Antibody mutations against Drosophila protein aveugle

The target is protein aveugle from Drosophila melanogaster, possibly a single domain of it.

Target sequence: MGEETINSTQNKTRTKTTRPKAVYLWTVSDVLKWYRRHCGEYTQYEQLFAQHDITGRALLRITDSSLQRMGVTDNRDREAIWREIVKQRLKTDIMEIRDMERLNIY

The site combines helical surfaces with a loop near the N-terminus. It is rich in lysine and arginine, with some acidic and hydrophobic residues among them.

Starting antibody Fv: VH: QVQLVQSGAEVKKPGASVKVSCKASGYTFISYSIHWVRQAPGQGLEWMGYIDPLLGEAKYNEKFRGKATMTSDTSASTAYMELSSLRSDDTAVYYCARDSDENMNFGYWGQGTTVTVSS VL: DIVMTQSPSTLSASVGDRVTITCKASQDIRKYLAWYQQKPGKAPKLLISDATTLESGVPSRFSGSGSGTEFTLTISSLQPDDFATYFCQQNFFSARTFGQGTKLEIK

Antibody residues are marked heavy or light and numbered sequentially along each chain; all others belong to the target. Each variant is compared with the template, the best design so far. All structures and outcomes here are model predictions, not experimental findings.

1. What do heavy Tyr32→His and light Phe92→Tyr do together? Result: The variant is predicted to bind worse. Heavy Tyr32 lies against target Thr18, Arg19 and Pro20 and hydrogen-bonds to the Arg19 backbone, whereas histidine keeps only Pro20. Light residue 92 still meets target Arg36. The lost loop contacts are a plausible cause, but the two mutations are not separated.

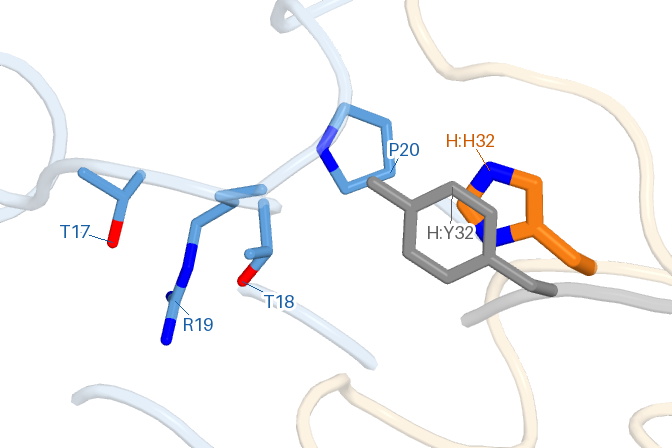
Heavy Tyr32→His beside target Thr17 to Pro20, with the old side chain gray, the new one orange and the target blue. The close-ups each come from a single predicted structure, whose polar contacts are dashed; only those that persist from model to model count as bonds in the text.

2. How does heavy Tyr32→Gln fare? Result: Computed binding goes down. Glutamine trades the loop contacts for a hydrogen bond to target Arg37, and the antibody shifts. As with histidine, the loop probably misses tyrosine's broad ring and long reach.

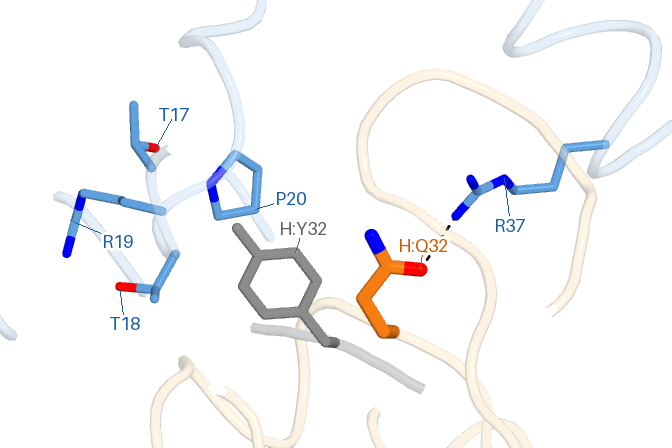
Heavy Tyr32→Gln with target Thr17 to Pro20 and Arg37.

3. What follows from light Thr53→Ser? Result: Predicted binding is about the same, so the template stays. Removing the methyl group gives up a contact with target Arg14, which appears dispensable as the antibody resettles.

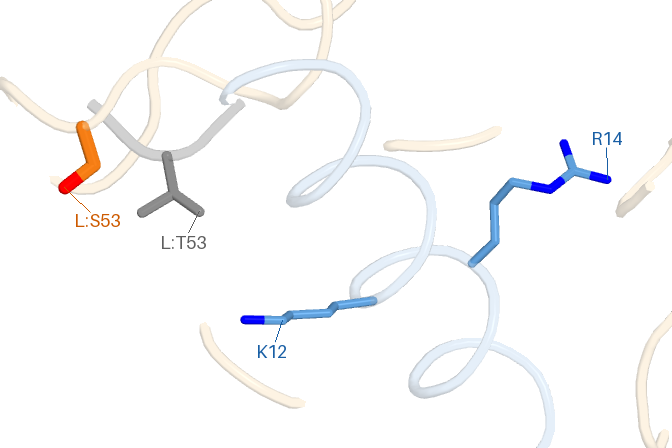
Light Thr53→Ser with target Lys12 and Arg14.

4. What about heavy Leu55→Trp? Result: Expected affinity hardly changes, and leucine stays. Leucine rests on target Lys87, Leu90 and Lys91; tryptophan touches only the first two. In the shifted complex, heavy Asp52 loses its salt bridge to Lys91, perhaps offsetting new contacts made by heavy Thr28.

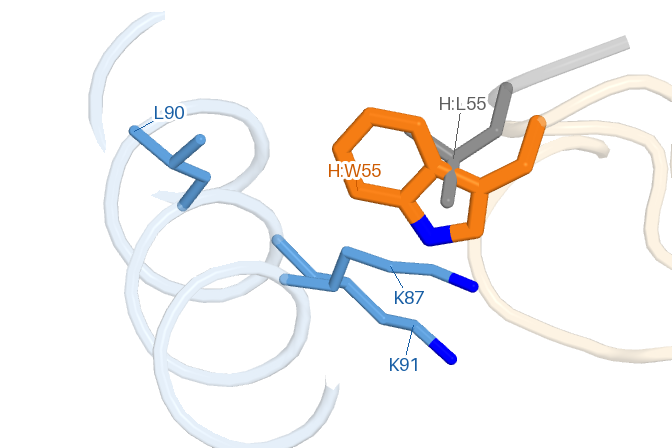
Heavy Leu55→Trp with target Lys87, Leu90 and Lys91.

5. What happens with heavy Leu54→Ala and light Lys31→Asn? Result: The pair is expected to enhance affinity, and both enter the template. Alanine gives up target Ile94 but keeps Lys91, while heavy Asp52 and heavy Glu57 now lie against their salt-bridge partners, Lys91 and Lys87. A smaller side chain may let this loop seat better. Light residue 31 has no stable contact either way, though shedding positive charge could suit a basic site. Either mutation could be responsible.

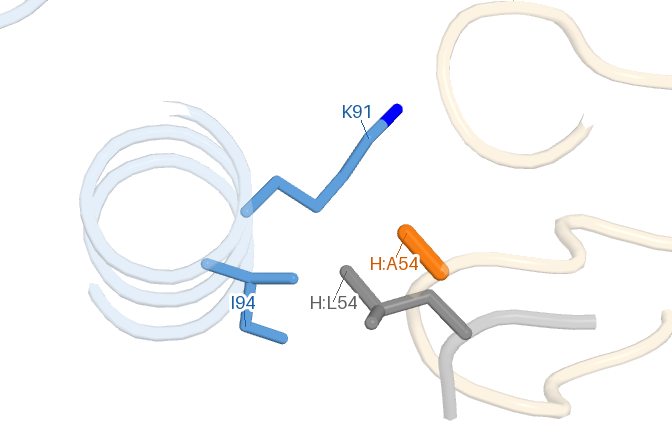
Heavy Leu54→Ala with target Lys91 and Ile94.

6. How does light Arg30→Asn compare? Result: Computed binding holds level, and arginine stays. It forms a salt bridge with target Glu46 but also sits near positive Arg36. Asparagine does neither, so the lost attraction and relieved repulsion may cancel.

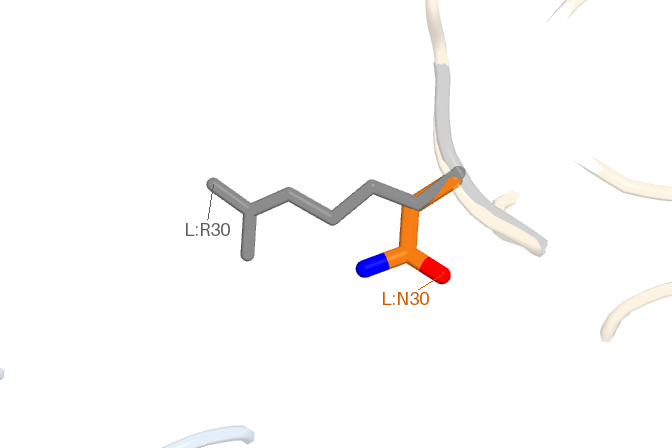
Light Arg30→Asn, with the old binder overlaid on the new pose and no target residue close enough to draw.

7. What does heavy Ser31→Trp do? Result: This variant is predicted to bind better and becomes the template. Serine touches only target Pro20, while tryptophan spans Thr18, Arg19 and Pro20 as the antibody adjusts its position. The wide indole ring probably gives this loop more surface to rest on.

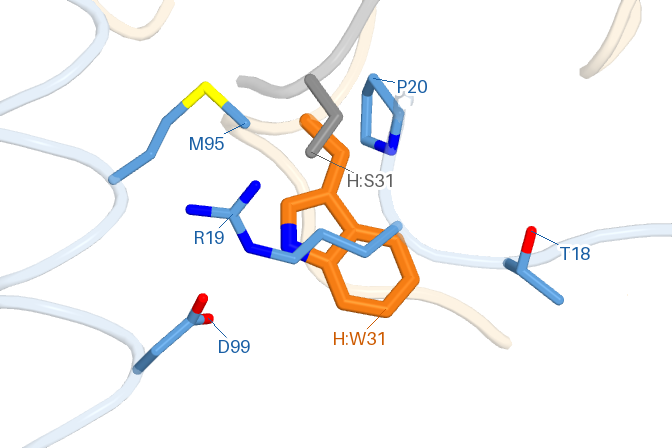
Heavy Ser31→Trp with target Thr18 to Pro20, Met95 and Asp99.

8. What comes of heavy Asp52→Glu? Result: It is expected to reduce affinity. Both acids touch target Lys91 and form a salt bridge with it, so these contacts do not explain the drop. The extra methylene may force the accompanying shift, in which light Tyr32 loses its packing against target Arg36.

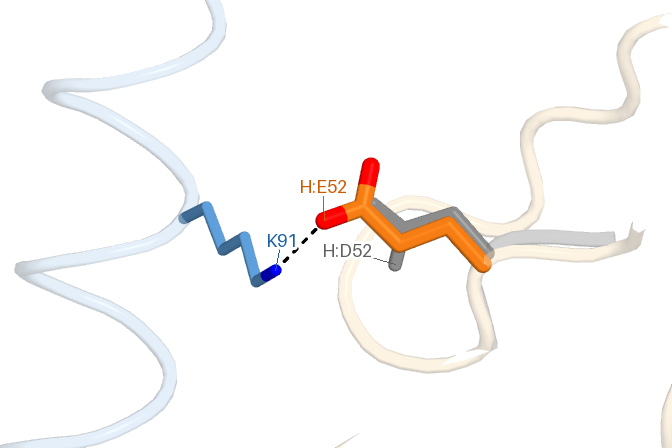
Heavy Asp52→Glu with target Lys91.

9. How does heavy Glu57→Lys fare? Result: Computed binding goes down. The side chain still touches target Lys87, but the salt bridge is gone. Putting a positive charge beside another is the likely cost.

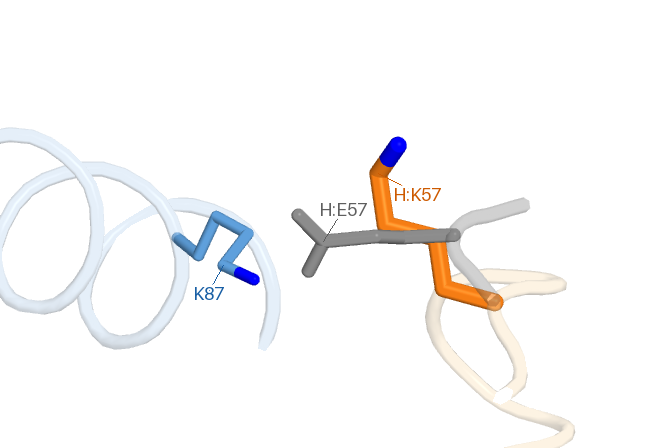
Heavy Glu57→Lys with target Lys87.

10. What about heavy Asp99→Glu with light Phe93→Gly? Result: Predicted affinity is much the same, and neither is kept. Glutamate forms a salt bridge with target Arg37, which aspartate only grazes in the template. Glycine loses the ring's contact with target Thr43 and just brushes Arg36. A gain and a loss may be balancing.

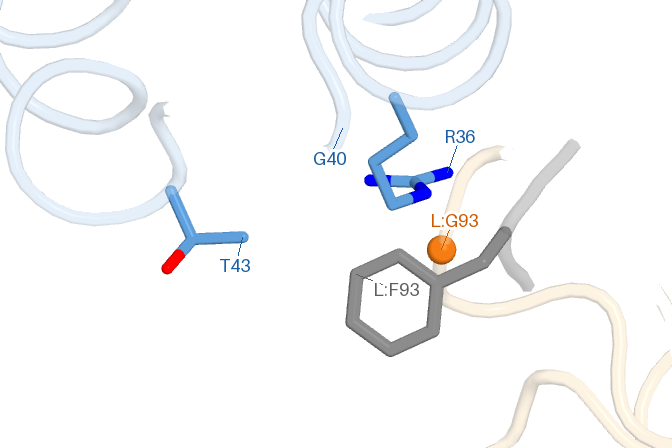
Light Phe93→Gly with target Arg36, Gly40 and Thr43.

11. What do light Thr53→Ser and light Asn91→Tyr do together? Result: Computed binding barely moves, so the template stands. Light residue 53 has no lasting contact before or after. Light Asn91 hydrogen-bonds through its backbone to target Arg37, and tyrosine loses that bond with no evident net cost to the pair.

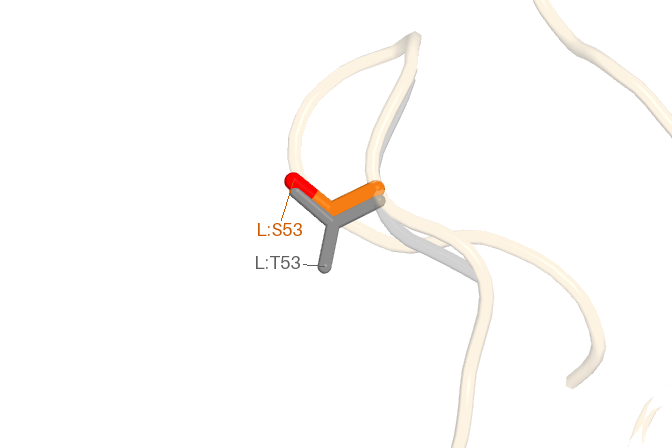
Light Thr53→Ser, with the old binder overlaid on the new pose and no target residue near enough to show.

12. What follows from heavy Met104→Ile? Result: The variant is predicted to bind about as well, and methionine stays. Both side chains lie against target Arg37, suggesting that either a flexible or a branched hydrophobic group can serve here.

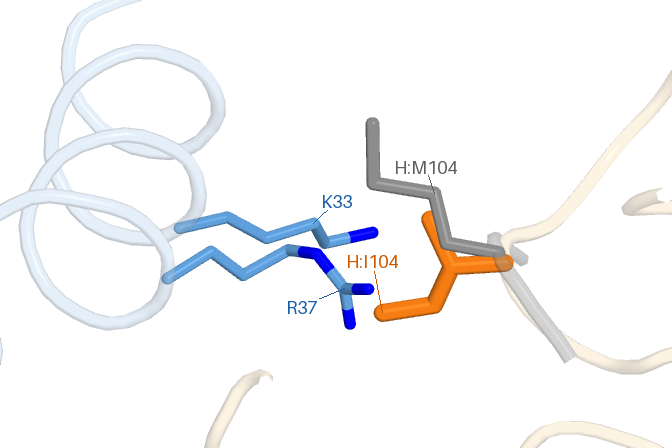
Heavy Met104→Ile with target Lys33 and Arg37.

13. How do heavy Asp101→Gln and light Ser94→Asp fare? Result: Expected affinity is essentially unchanged, and neither is adopted. Heavy Asp101 has no stable contact, whereas glutamine touches target Thr18 and hydrogen-bonds to its side chain and backbone. Light residue 94 stays against target Arg37 but loses a hydrogen bond to its backbone, possibly evening the balance.

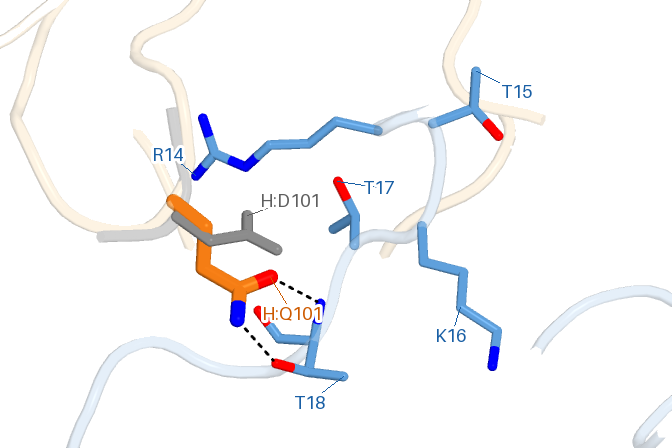
Heavy Asp101→Gln with target Arg14 to Thr18.

14. What happens with heavy Trp31→Asp and heavy Met104→Ile? Result: The pair is predicted to bind worse. Aspartate gains a salt bridge with target Arg19 and a contact with Met95 but leaves Thr18, while isoleucine keeps target Arg37. Since the isoleucine alone is neutral in variant 12, replacing tryptophan is the likely cause. A charge pair seems a poor substitute for the ring's surface.

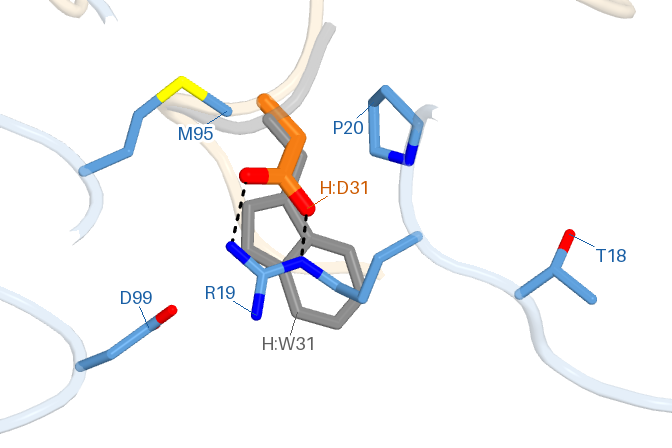
Heavy Trp31→Asp with target Thr18 to Pro20, Met95 and Asp99.

15. What does heavy Ile30→Tyr do? Result: Computed binding goes up slightly, and the mutation joins the template. Tyrosine keeps isoleucine's contacts with target Met95 and Arg98 and extends to Asp99. It hydrogen-bonds to the backbones of target Arg98 and Asp99 and the side chains of Asp99 and Arg102. A ring with a polar tip appears to suit this partly greasy, partly charged helix.

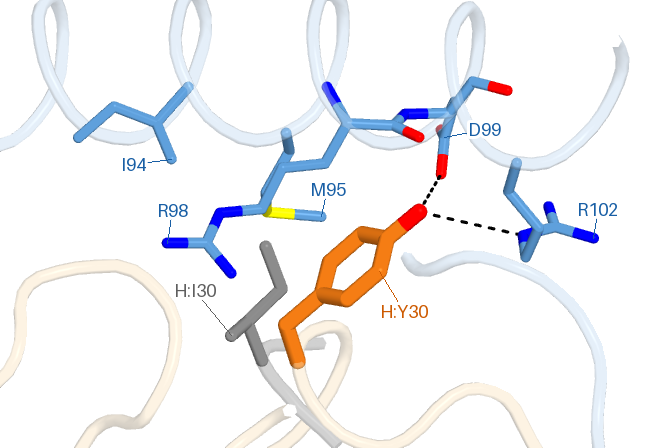
Heavy Ile30→Tyr with target Ile94, Met95, Arg98, Asp99 and Arg102.

16. What comes of heavy Ala54→Phe? Result: It is expected to reduce affinity sharply. Phenylalanine adds target Ile94, Met95 and Arg98 to alanine's contact with Lys91, but heavy Tyr30 loses its hydrogen bonds to the target backbone. The two rings may compete for the same stretch of helix, so touching more residues need not mean a better fit.

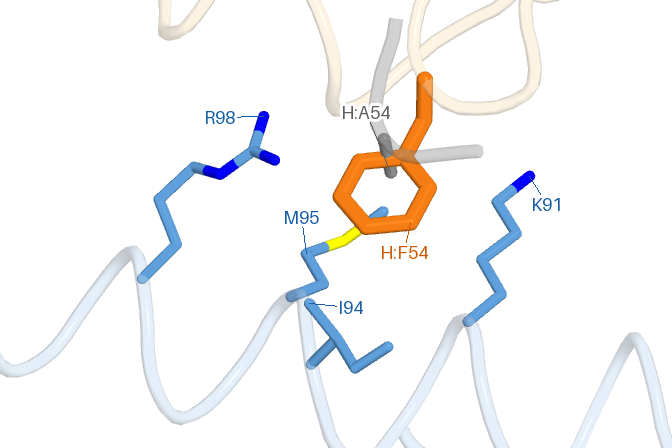
Heavy Ala54→Phe with target Lys91, Ile94, Met95 and Arg98.

17. How does heavy Asn103→Gln compare? Result: Predicted binding stays level, and asparagine remains. It only skims target Arg37, whereas glutamine lies against that residue and hydrogen-bonds to it through its own backbone. The contacts do not explain why this brings no gain.

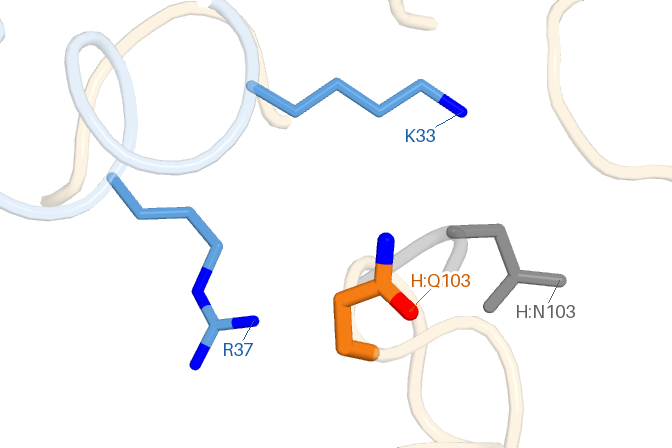
Heavy Asn103→Gln with target Lys33 and Arg37, the old binder overlaid on the new pose.

18. What about heavy Trp31→Ser? Result: Computed binding goes down, so tryptophan stays. In this template it covers target Thr18, Arg19, Pro20 and Met95 and hydrogen-bonds to target Asp99. Serine manages only Pro20 and a hydrogen bond to Arg19, and is presumably too small to link loop and helix.

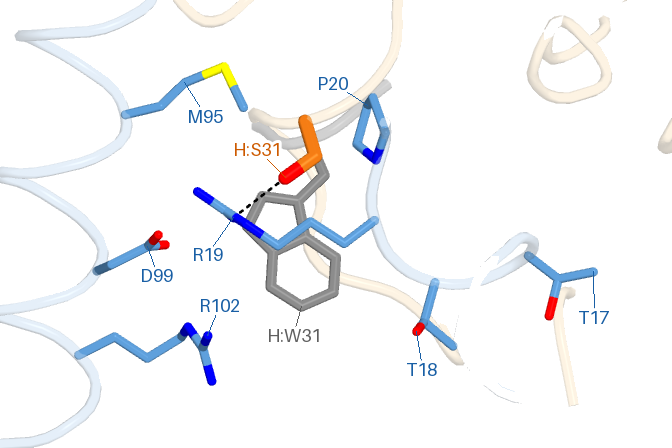
Heavy Trp31→Ser with target Thr17 to Pro20, Met95, Asp99 and Arg102.

Which design comes out best? Variant 15 does, carrying heavy Ile30→Tyr, heavy Ser31→Trp, heavy Leu54→Ala and light Lys31→Asn. It is predicted to bind far better than the starting antibody, and its interface is modelled with confidence.

Final sequences: VH: QVQLVQSGAEVKKPGASVKVSCKASGYTFYWYSIHWVRQAPGQGLEWMGYIDPALGEAKYNEKFRGKATMTSDTSASTAYMELSSLRSDDTAVYYCARDSDENMNFGYWGQGTTVTVSS VL: DIVMTQSPSTLSASVGDRVTITCKASQDIRNYLAWYQQKPGKAPKLLISDATTLESGVPSRFSGSGSGTEFTLTISSLQPDDFATYFCQQNFFSARTFGQGTKLEIK

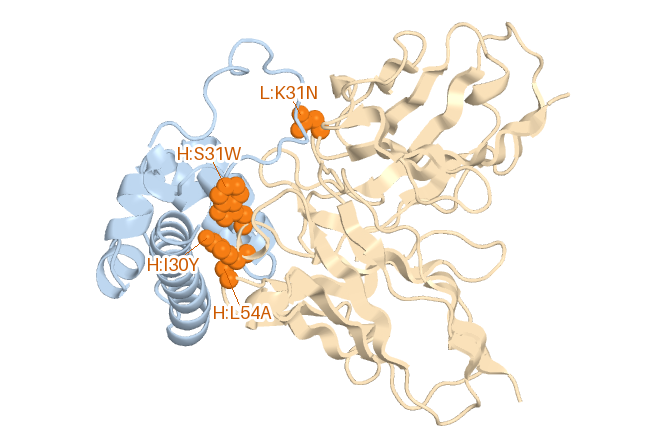
The whole final complex, with the target pale blue, the antibody pale orange and side chains that differ from the start as orange spheres.

What does this target want from a binder? The predictions favor a run of aromatic residues in the first heavy-chain binding loop. Heavy Trp31 and heavy Tyr32 cover the target loop from Thr18 to Pro20, and heavy Tyr30 adds a smaller benefit along the helix from Met95 to Arg102. They also favor acids facing the target's lysines: the short heavy Asp52 at Lys91, and heavy Glu57 at Lys87. Between these, a small heavy residue 54 appears to fit, although alanine's benefit is seen only together with light Lys31→Asn.

Heavy Met104, light Tyr32 and light residues 91 to 94 line the patch around target Arg36 and Arg37, where several substitutions are tolerated without a predicted gain. The predictions argue against smaller polar residues at heavy 31 or 32, a longer acid at heavy 52, a positive charge at heavy 57 and, most strongly, a bulky ring at heavy 54 alongside heavy Tyr30.